# Fitting a nanobody to an HxlR-family regulator

How can a binder satisfy a surface where charged, polar and greasy side chains lie side by side? Polar groups need partners to replace the water they lose, while nonpolar ones need a close fit. The target here is a bacterial transcriptional regulator of the HxlR family, and the binder is a nanobody. All structures and outcomes below are unverified predictions from a structural model.

Target: MKTFLHEGICPIRDILSRLGDKWSLLVLTTLYSNGTMRFNDIQRSLGDISQRMLTVTLRSLEADGLVHREVYPEVPPRVEYRLTDSGGI

Starting nanobody: QVQLQESGGGLVQAGGSLRLSCAASGSISSDSSMGWYRQAPGKEREFVATILRSGRTFYADSVKGRFTISRDNAKNTVYLQMNSLKPEDTAVYYCAVYLEDYDFGPDDADYWGQGTQVTVSS

Predicted structure:
Amino acid sequence: MKTFLHEGICPIRDILSRLGDKWSLLVLTTLYSNGTMRFNDIQRSLGDISQRMLTVTLRSLEADGLVHREVYPEVPPRVEYRLTDSGGI
Amino acid sequence: QVQLQESGGGLVQAGGSLRLSCAASGSISSDSSMGWYRQAPGKEREFVATILRSGRTFYADSVKGRFTISRDNAKNTVYLQMNSLKPEDTAVYYCAVYLEDYDFGPDDADYWGQGTQVTVSS
């Protein structure tokens, strides 16, 4: 986090040029501000995002290595999302 | 809209086997998780098993090692193979579908089936 920003290079611009939409930025910002969140908590925080769009966005961010999806082996299982080290600004 | 239809229930002797099926109409099964719950008379609905869209499976302790959940994405169908059945497995078994990556509790399911009766006699 601190090391990344103190070099004066903003990875957000690189991330946006690769992802190409506002929802990716908003999800990353929400997770940065709030830490680990469940799907419905992310959707409620963003307000206007549909379930389908949030799913597509989270899958894309996970595929790019910016978000980690954790499934806890509770009974029944619980699912949470957080930034990876690469997604942490 | 998704409709779920369970089948394969019935009467079986203790120690026997049954295979439940749950066919989903109109669902995107490759993008969804599916599971089974059961409810005995006078009891609350109880988690049995879940299979995630990734293929990972989770089981209640009471059925682990005896029941196997699986899915056929081409048919939008989830299965529950029930072996070594016991009288305490007697219940109505319900299929559940989770369209997104929520928690997998009963209040989080998007769709429920009508249920299929499983009765295990001693």

Numbering is sequential along each chain. Each round mutates the baseline, the best nanobody so far.

## Round 1

Q: The starting nanobody has no reliable placement on the target. Do Arg53Tyr and Ser54Asp, in CDR2, bring about stronger predicted binding?

A: Yes, stronger binding is predicted, and the pair becomes the baseline. Tyr53 rests against target Arg59, while Asp54 finds no consistent partner. Less positive charge may suit this arginine-rich surface, but neither mutation can be credited alone.

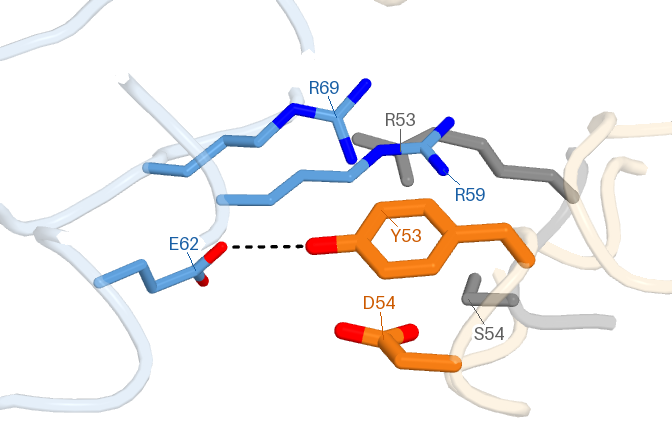
Arg53Tyr and Ser54Asp near Arg59, Glu62 and Arg69, with old side chains gray, new ones orange and target residues blue. Here and below, any dashes link polar atoms that lie close in one sampled model; the description keeps to bonds found in a majority of the models.

## Round 2

Q: Tyr102 in CDR3 lies against target Phe39 and Gln51. Does Tyr102Asp make the modelled binder stickier?

A: Yes, far stickier in the model, and it is kept. Asp102 forms a salt bridge with target Arg38, touches Phe39, hydrogen-bonds to Asn40's side chain and backbone, and pairs backbones with Val79. A short carboxylate probably fits this polar niche better than a bulky ring. Elsewhere, binder Tyr53 gains a hydrogen bond to target Arg59.

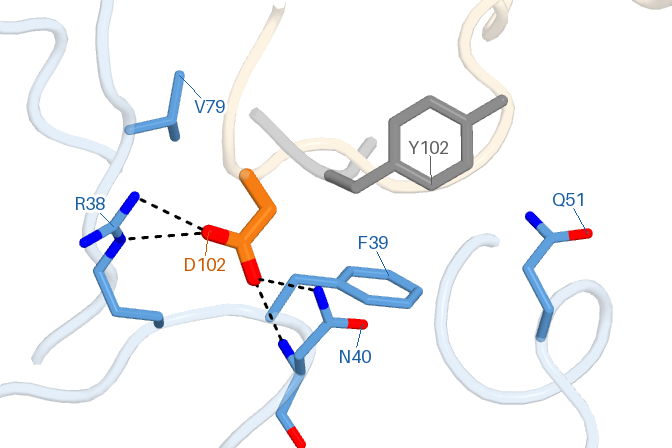
Tyr102Asp with target Arg38, Phe39, Asn40, Gln51 and Val79.

## Round 3

Q: Phe58 in CDR2 covers target Val71, Pro73 and Pro77; Leu99 in CDR3 touches target Gln51 and hydrogen-bonds to it through backbone. Could you tell me whether Phe58Asn with Leu99Ser improves predicted affinity?

A: No, predicted affinity drops sharply, and no dependable placement remains. Both mutations remove nonpolar surface, so either could be responsible.

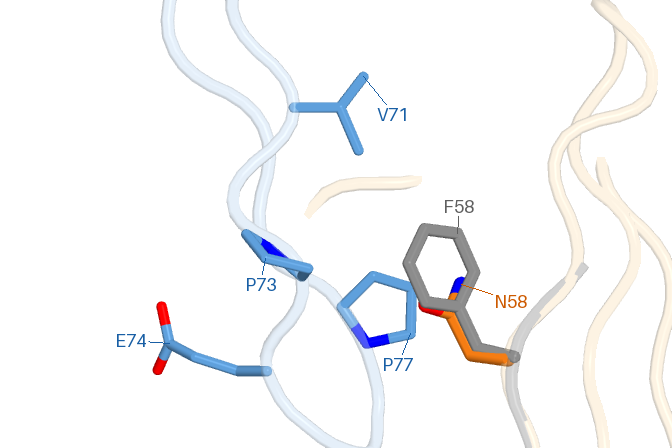
Phe58Asn, laid onto the earlier design's pose, with target Val71, Pro73, Glu74 and Pro77.

## Round 4

Q: In the current baseline, Asp54 forms a salt bridge with target Arg69. Does Asp54Ile bring about stronger predicted binding?

A: No, predicted binding weakens greatly, and the model cannot settle on a pose. Isoleucine offers the arginine no countercharge, which probably explains the loss.

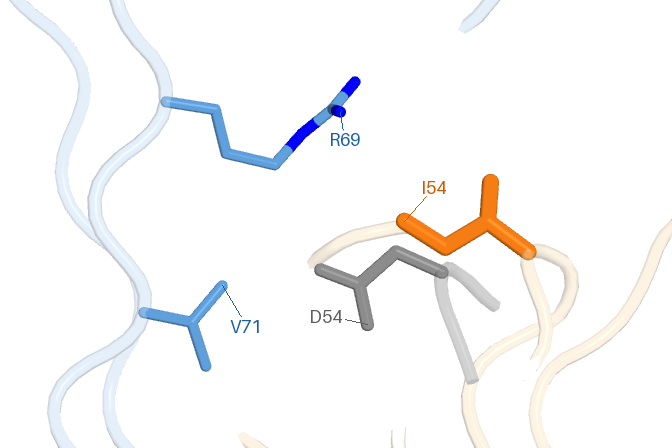
Asp54Ile with target Arg69 and Val71.

## Round 5

Q: Phe58 sits on the target's Val71, Pro73 and Pro77. Does Phe58Glu make the modelled binder stickier?

A: No, it is predicted to be far less sticky, with its placement uncertain. A carboxylate probably pays to shed water here and gets little back from valine and proline.

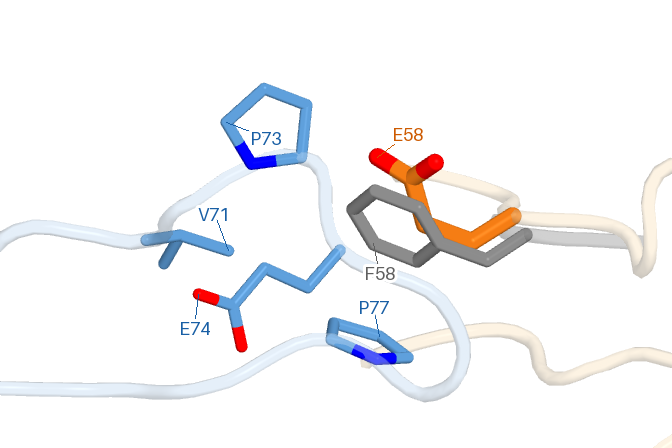
Phe58Glu with target Val71, Pro73, Glu74 and Pro77.

## Round 6

Q: Asp31 in CDR1 touches target Thr55 and forms a salt bridge with Arg59. Binder Tyr53 leans on target Arg59 and Arg69, hydrogen-bonding to them and to Glu62. Do Asp31Glu and Tyr53Asp improve predicted affinity?

A: No, predicted affinity drops. Glu31 keeps Thr55 but loses Arg59. Asp53 forms salt bridges with Arg59 and Arg69, yet gives up the ring's packing and the bond to Glu62. Binder Asp102 also loses its bridge to target Arg38. The new charge pairs apparently cannot repay these losses, though the mutations' separate effects are unknown.

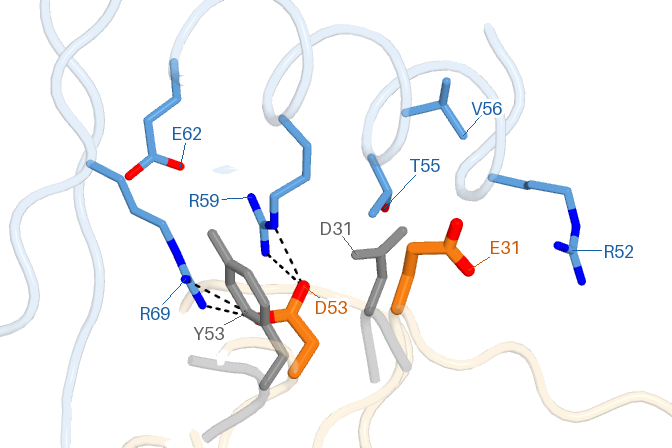
Asp31Glu and Tyr53Asp with target Thr55, Arg59, Glu62 and Arg69.

## Round 7

Q: Phe58 contacts target Val71, Pro73 and Pro77. Does Phe58Leu bring about stronger predicted binding?

A: No, predicted binding is much weaker, and no convincing pose emerges. Being greasy seems insufficient: branched leucine lacks the flat face that a ring presents to prolines.

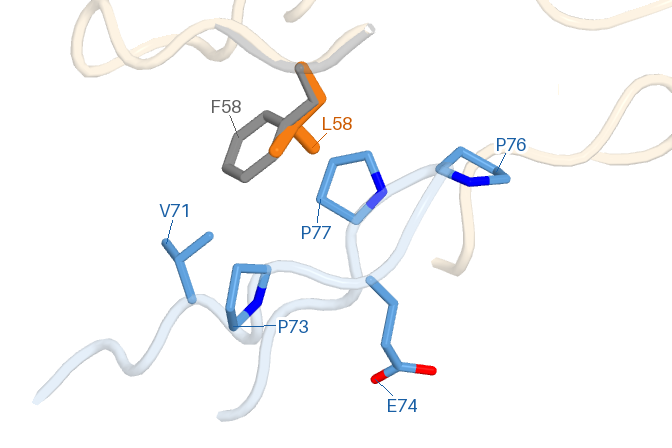
Phe58Leu, laid onto the earlier design's pose, with target Val71, Pro73, Pro76 and Pro77.

## Round 8

Q: Asp102 engages target Arg38, Phe39, Asn40 and Val79. Does Asp102Thr make the modelled binder stickier?

A: No, far less sticky by prediction. Thr102 retains only Phe39. Binder Leu99 and Asp101 lose contacts too, while Phe47 and Glu100 gain some. A hydroxyl apparently cannot replace the carboxylate in holding this loop.

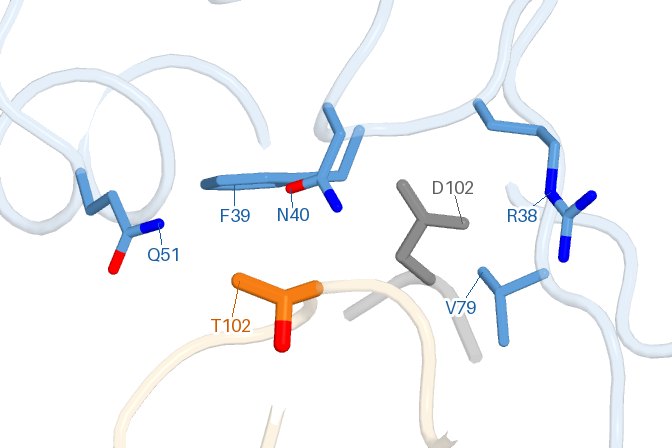
Asp102Thr with target Arg38, Phe39, Asn40, Gln51 and Val79.

## Round 9

Q: Asp54 pairs with target Arg69. Would you tell me whether Asp54Leu improves predicted affinity?

A: No, predicted affinity falls steeply, leaving no trustworthy placement. Leucine resembles aspartate in shape, so the missing charge is the likely cause, as with isoleucine.

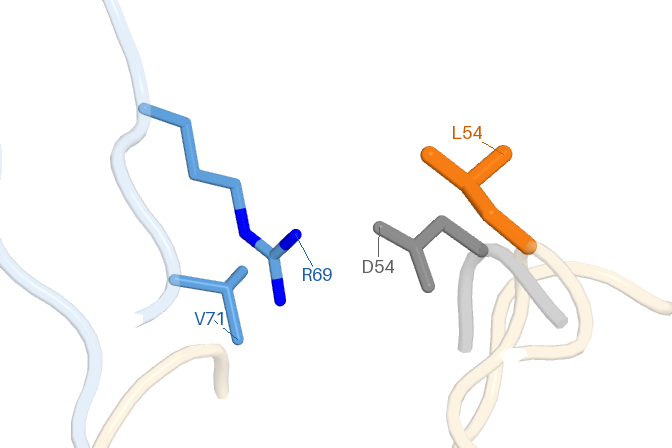
Asp54Leu with target Arg69 and Val71.

## Round 10

Q: Asp54 forms a salt bridge with target Arg69, and Asp103 in CDR3 does so with target Arg38. Do Asp54Tyr and Asp103Lys bring about stronger predicted binding?

A: No, predicted binding weakens greatly, and the pose becomes uncertain. Rounds 4 and 9 suggest that losing Asp54 could suffice, so this says little about Lys103.

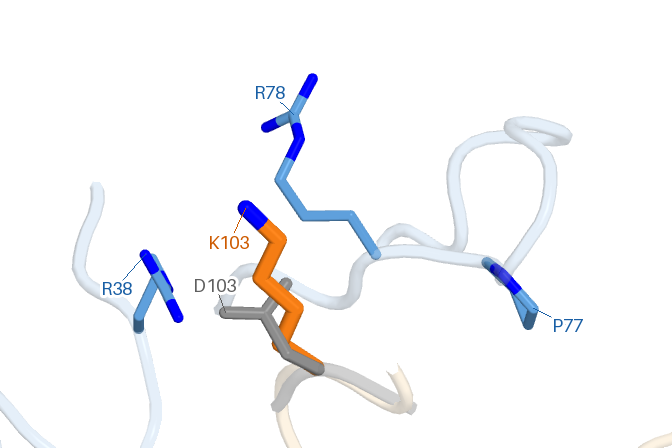
Asp103Lys with target Arg38, Pro77 and Arg78.

## Round 11

Q: Asp103 pairs its charge with target Arg38. Does Asp103Arg alone make the modelled binder stickier?

A: Yes, stickier in the model, and it joins the baseline. Arg103 lies against Arg38 despite their like charges. Arginines can stack, and binder Asp102 may soften the repulsion, but the contacts do not clearly explain the gain.

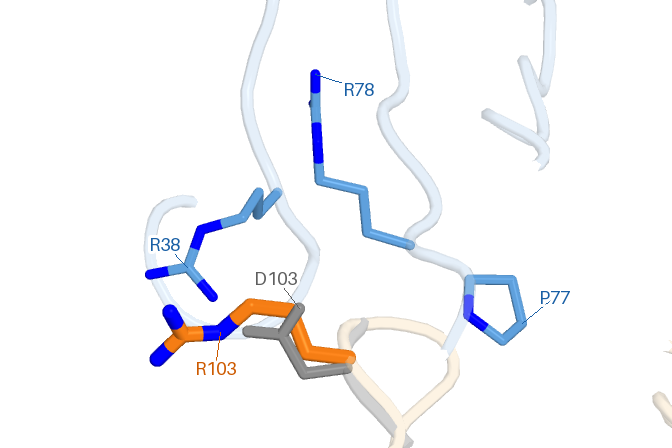
Asp103Arg with target Arg38, Pro77 and Arg78.

## Round 12

Q: Glu100 in CDR3 touches target Phe39 and Gln51. Can you say whether Glu100Lys improves predicted affinity?

A: Yes, predicted affinity improves, and the mutation carries forward. Lys100 touches only Phe39. Its hydrocarbon stem may suit the ring, or its charge may offset neighbouring binder aspartates; no new contact accounts for the result.

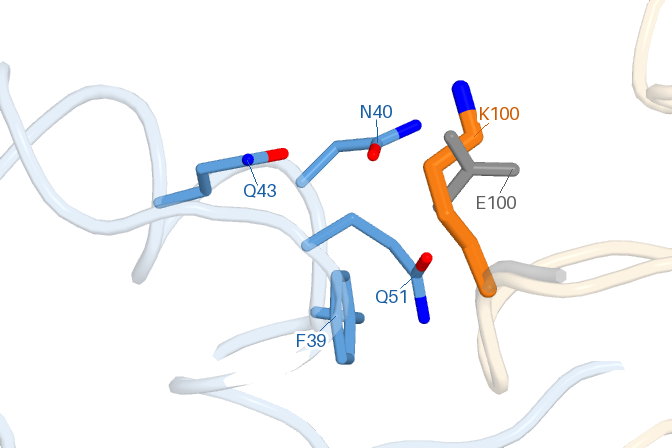
Glu100Lys with target Phe39, Asn40, Gln43 and Gln51.

## Round 13

Q: Phe58 still covers target Val71, Pro73 and Pro77. Does Phe58Tyr bring about stronger predicted binding?

A: No; predicted binding roughly matches the baseline, which keeps Phe58. Tyrosine touches the same residues, suggesting that the ring does the work and the hydroxyl adds little.

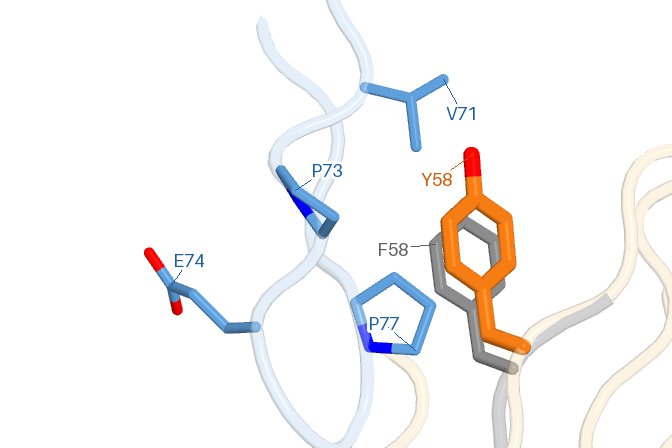
Phe58Tyr with target Val71, Pro73, Glu74 and Pro77.

## Round 14

Q: Asp102 bridges to target Arg38, hydrogen-bonds to Phe39's backbone and Asn40, and pairs backbones with Val79. Does Asp102Leu make the modelled binder stickier?

A: No, it is predicted to be far less sticky. Leu102 still touches Arg38, Phe39 and Asn40 and keeps the Val79 pairing, but the salt bridge and other hydrogen bonds vanish. Binder Arg103 also leaves Arg38. Filling the niche is apparently not enough.

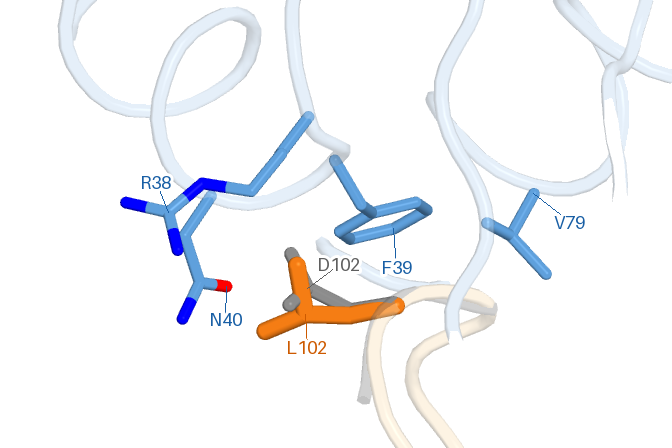
Asp102Leu with target Arg38, Phe39, Asn40 and Val79.

## Round 15

Q: Asp102 holds its network around target Arg38 and Asn40, while binder Phe104 rests on target Pro77 and Val79. Do Asp102Gln and Phe104Val improve predicted affinity?

A: No, predicted affinity drops sharply. Gln102 touches Phe39 and bonds to Asn40's backbone but loses Arg38 and Val79. Val104 touches Pro76 and Pro77, bonding backbone to backbone with the latter. The missing carboxylate fits earlier losses, though removing the ring may also contribute.

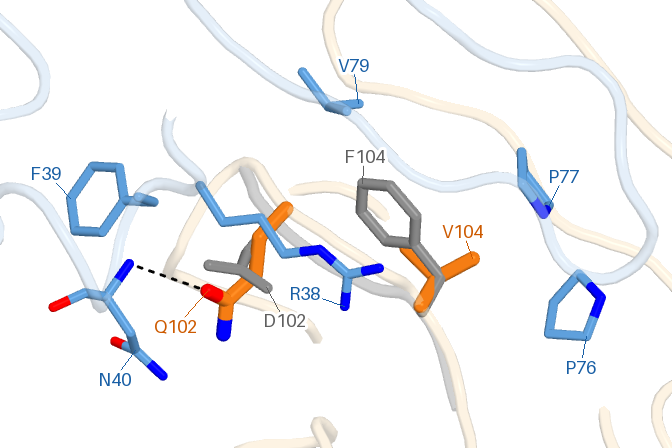
Asp102Gln and Phe104Val with target Arg38, Phe39, Asn40, Pro76, Pro77 and Val79.

## Round 16

Q: Phe58 spans target Val71, Pro73 and Pro77. Does Phe58His bring about stronger predicted binding?

A: No; predicted binding is about level with the baseline, which stands. His58 touches only Pro77, and binder Tyr53 loses its hydrogen bond to target Arg59. Even a smaller aromatic ring seems adequate.

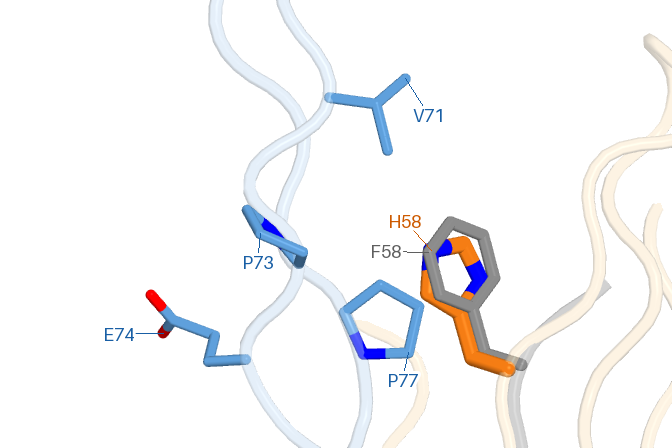
Phe58His with target Val71, Pro73, Glu74 and Pro77.

## What the target wants

The best design, from round 12, carries Arg53Tyr, Ser54Asp, Glu100Lys, Tyr102Asp and Asp103Arg. It has a confidently modelled interface and far stronger predicted binding than the start.

Final nanobody: QVQLQESGGGLVQAGGSLRLSCAASGSISSDSSMGWYRQAPGKEREFVATILYDGRTFYADSVKGRFTISRDNAKNTVYLQMNSLKPEDTAVYYCAVYLKDDRFGPDDADYWGQGTQVTVSS

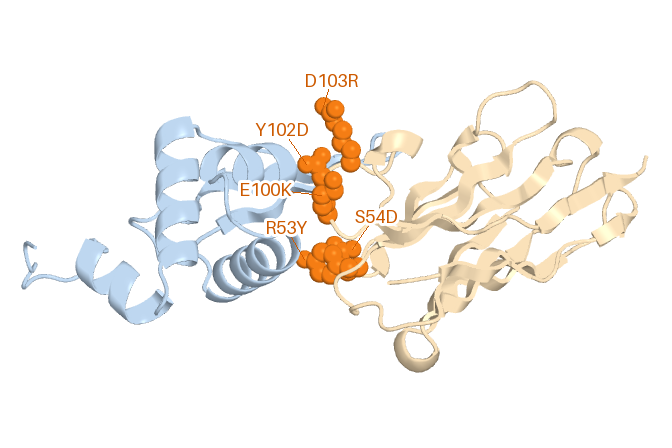
The final complex, with the target pale blue, the binder pale orange and side chains that differ from the start as orange spheres.

The predictions favor aspartate at binder position 102, against target Arg38 and Asn40, and at 54, facing target Arg69. They favor an aromatic ring at 58, by the target's prolines: phenylalanine, tyrosine and histidine fare similarly. Acid is not preferred everywhere, since lysine at 100 and arginine at 103 outperform the original acidic residues.

Binder Asp31 and Tyr53 meet target Arg59, Leu99 meets Gln51, and Phe104 meets Pro77 and Val79. These seem worth keeping, although none is tested alone. Binder Asp101, never varied, also engages target Arg69 and Tyr81.

The predictions disfavor neutral replacements at 54 or 102 and nonaromatic side chains at 58.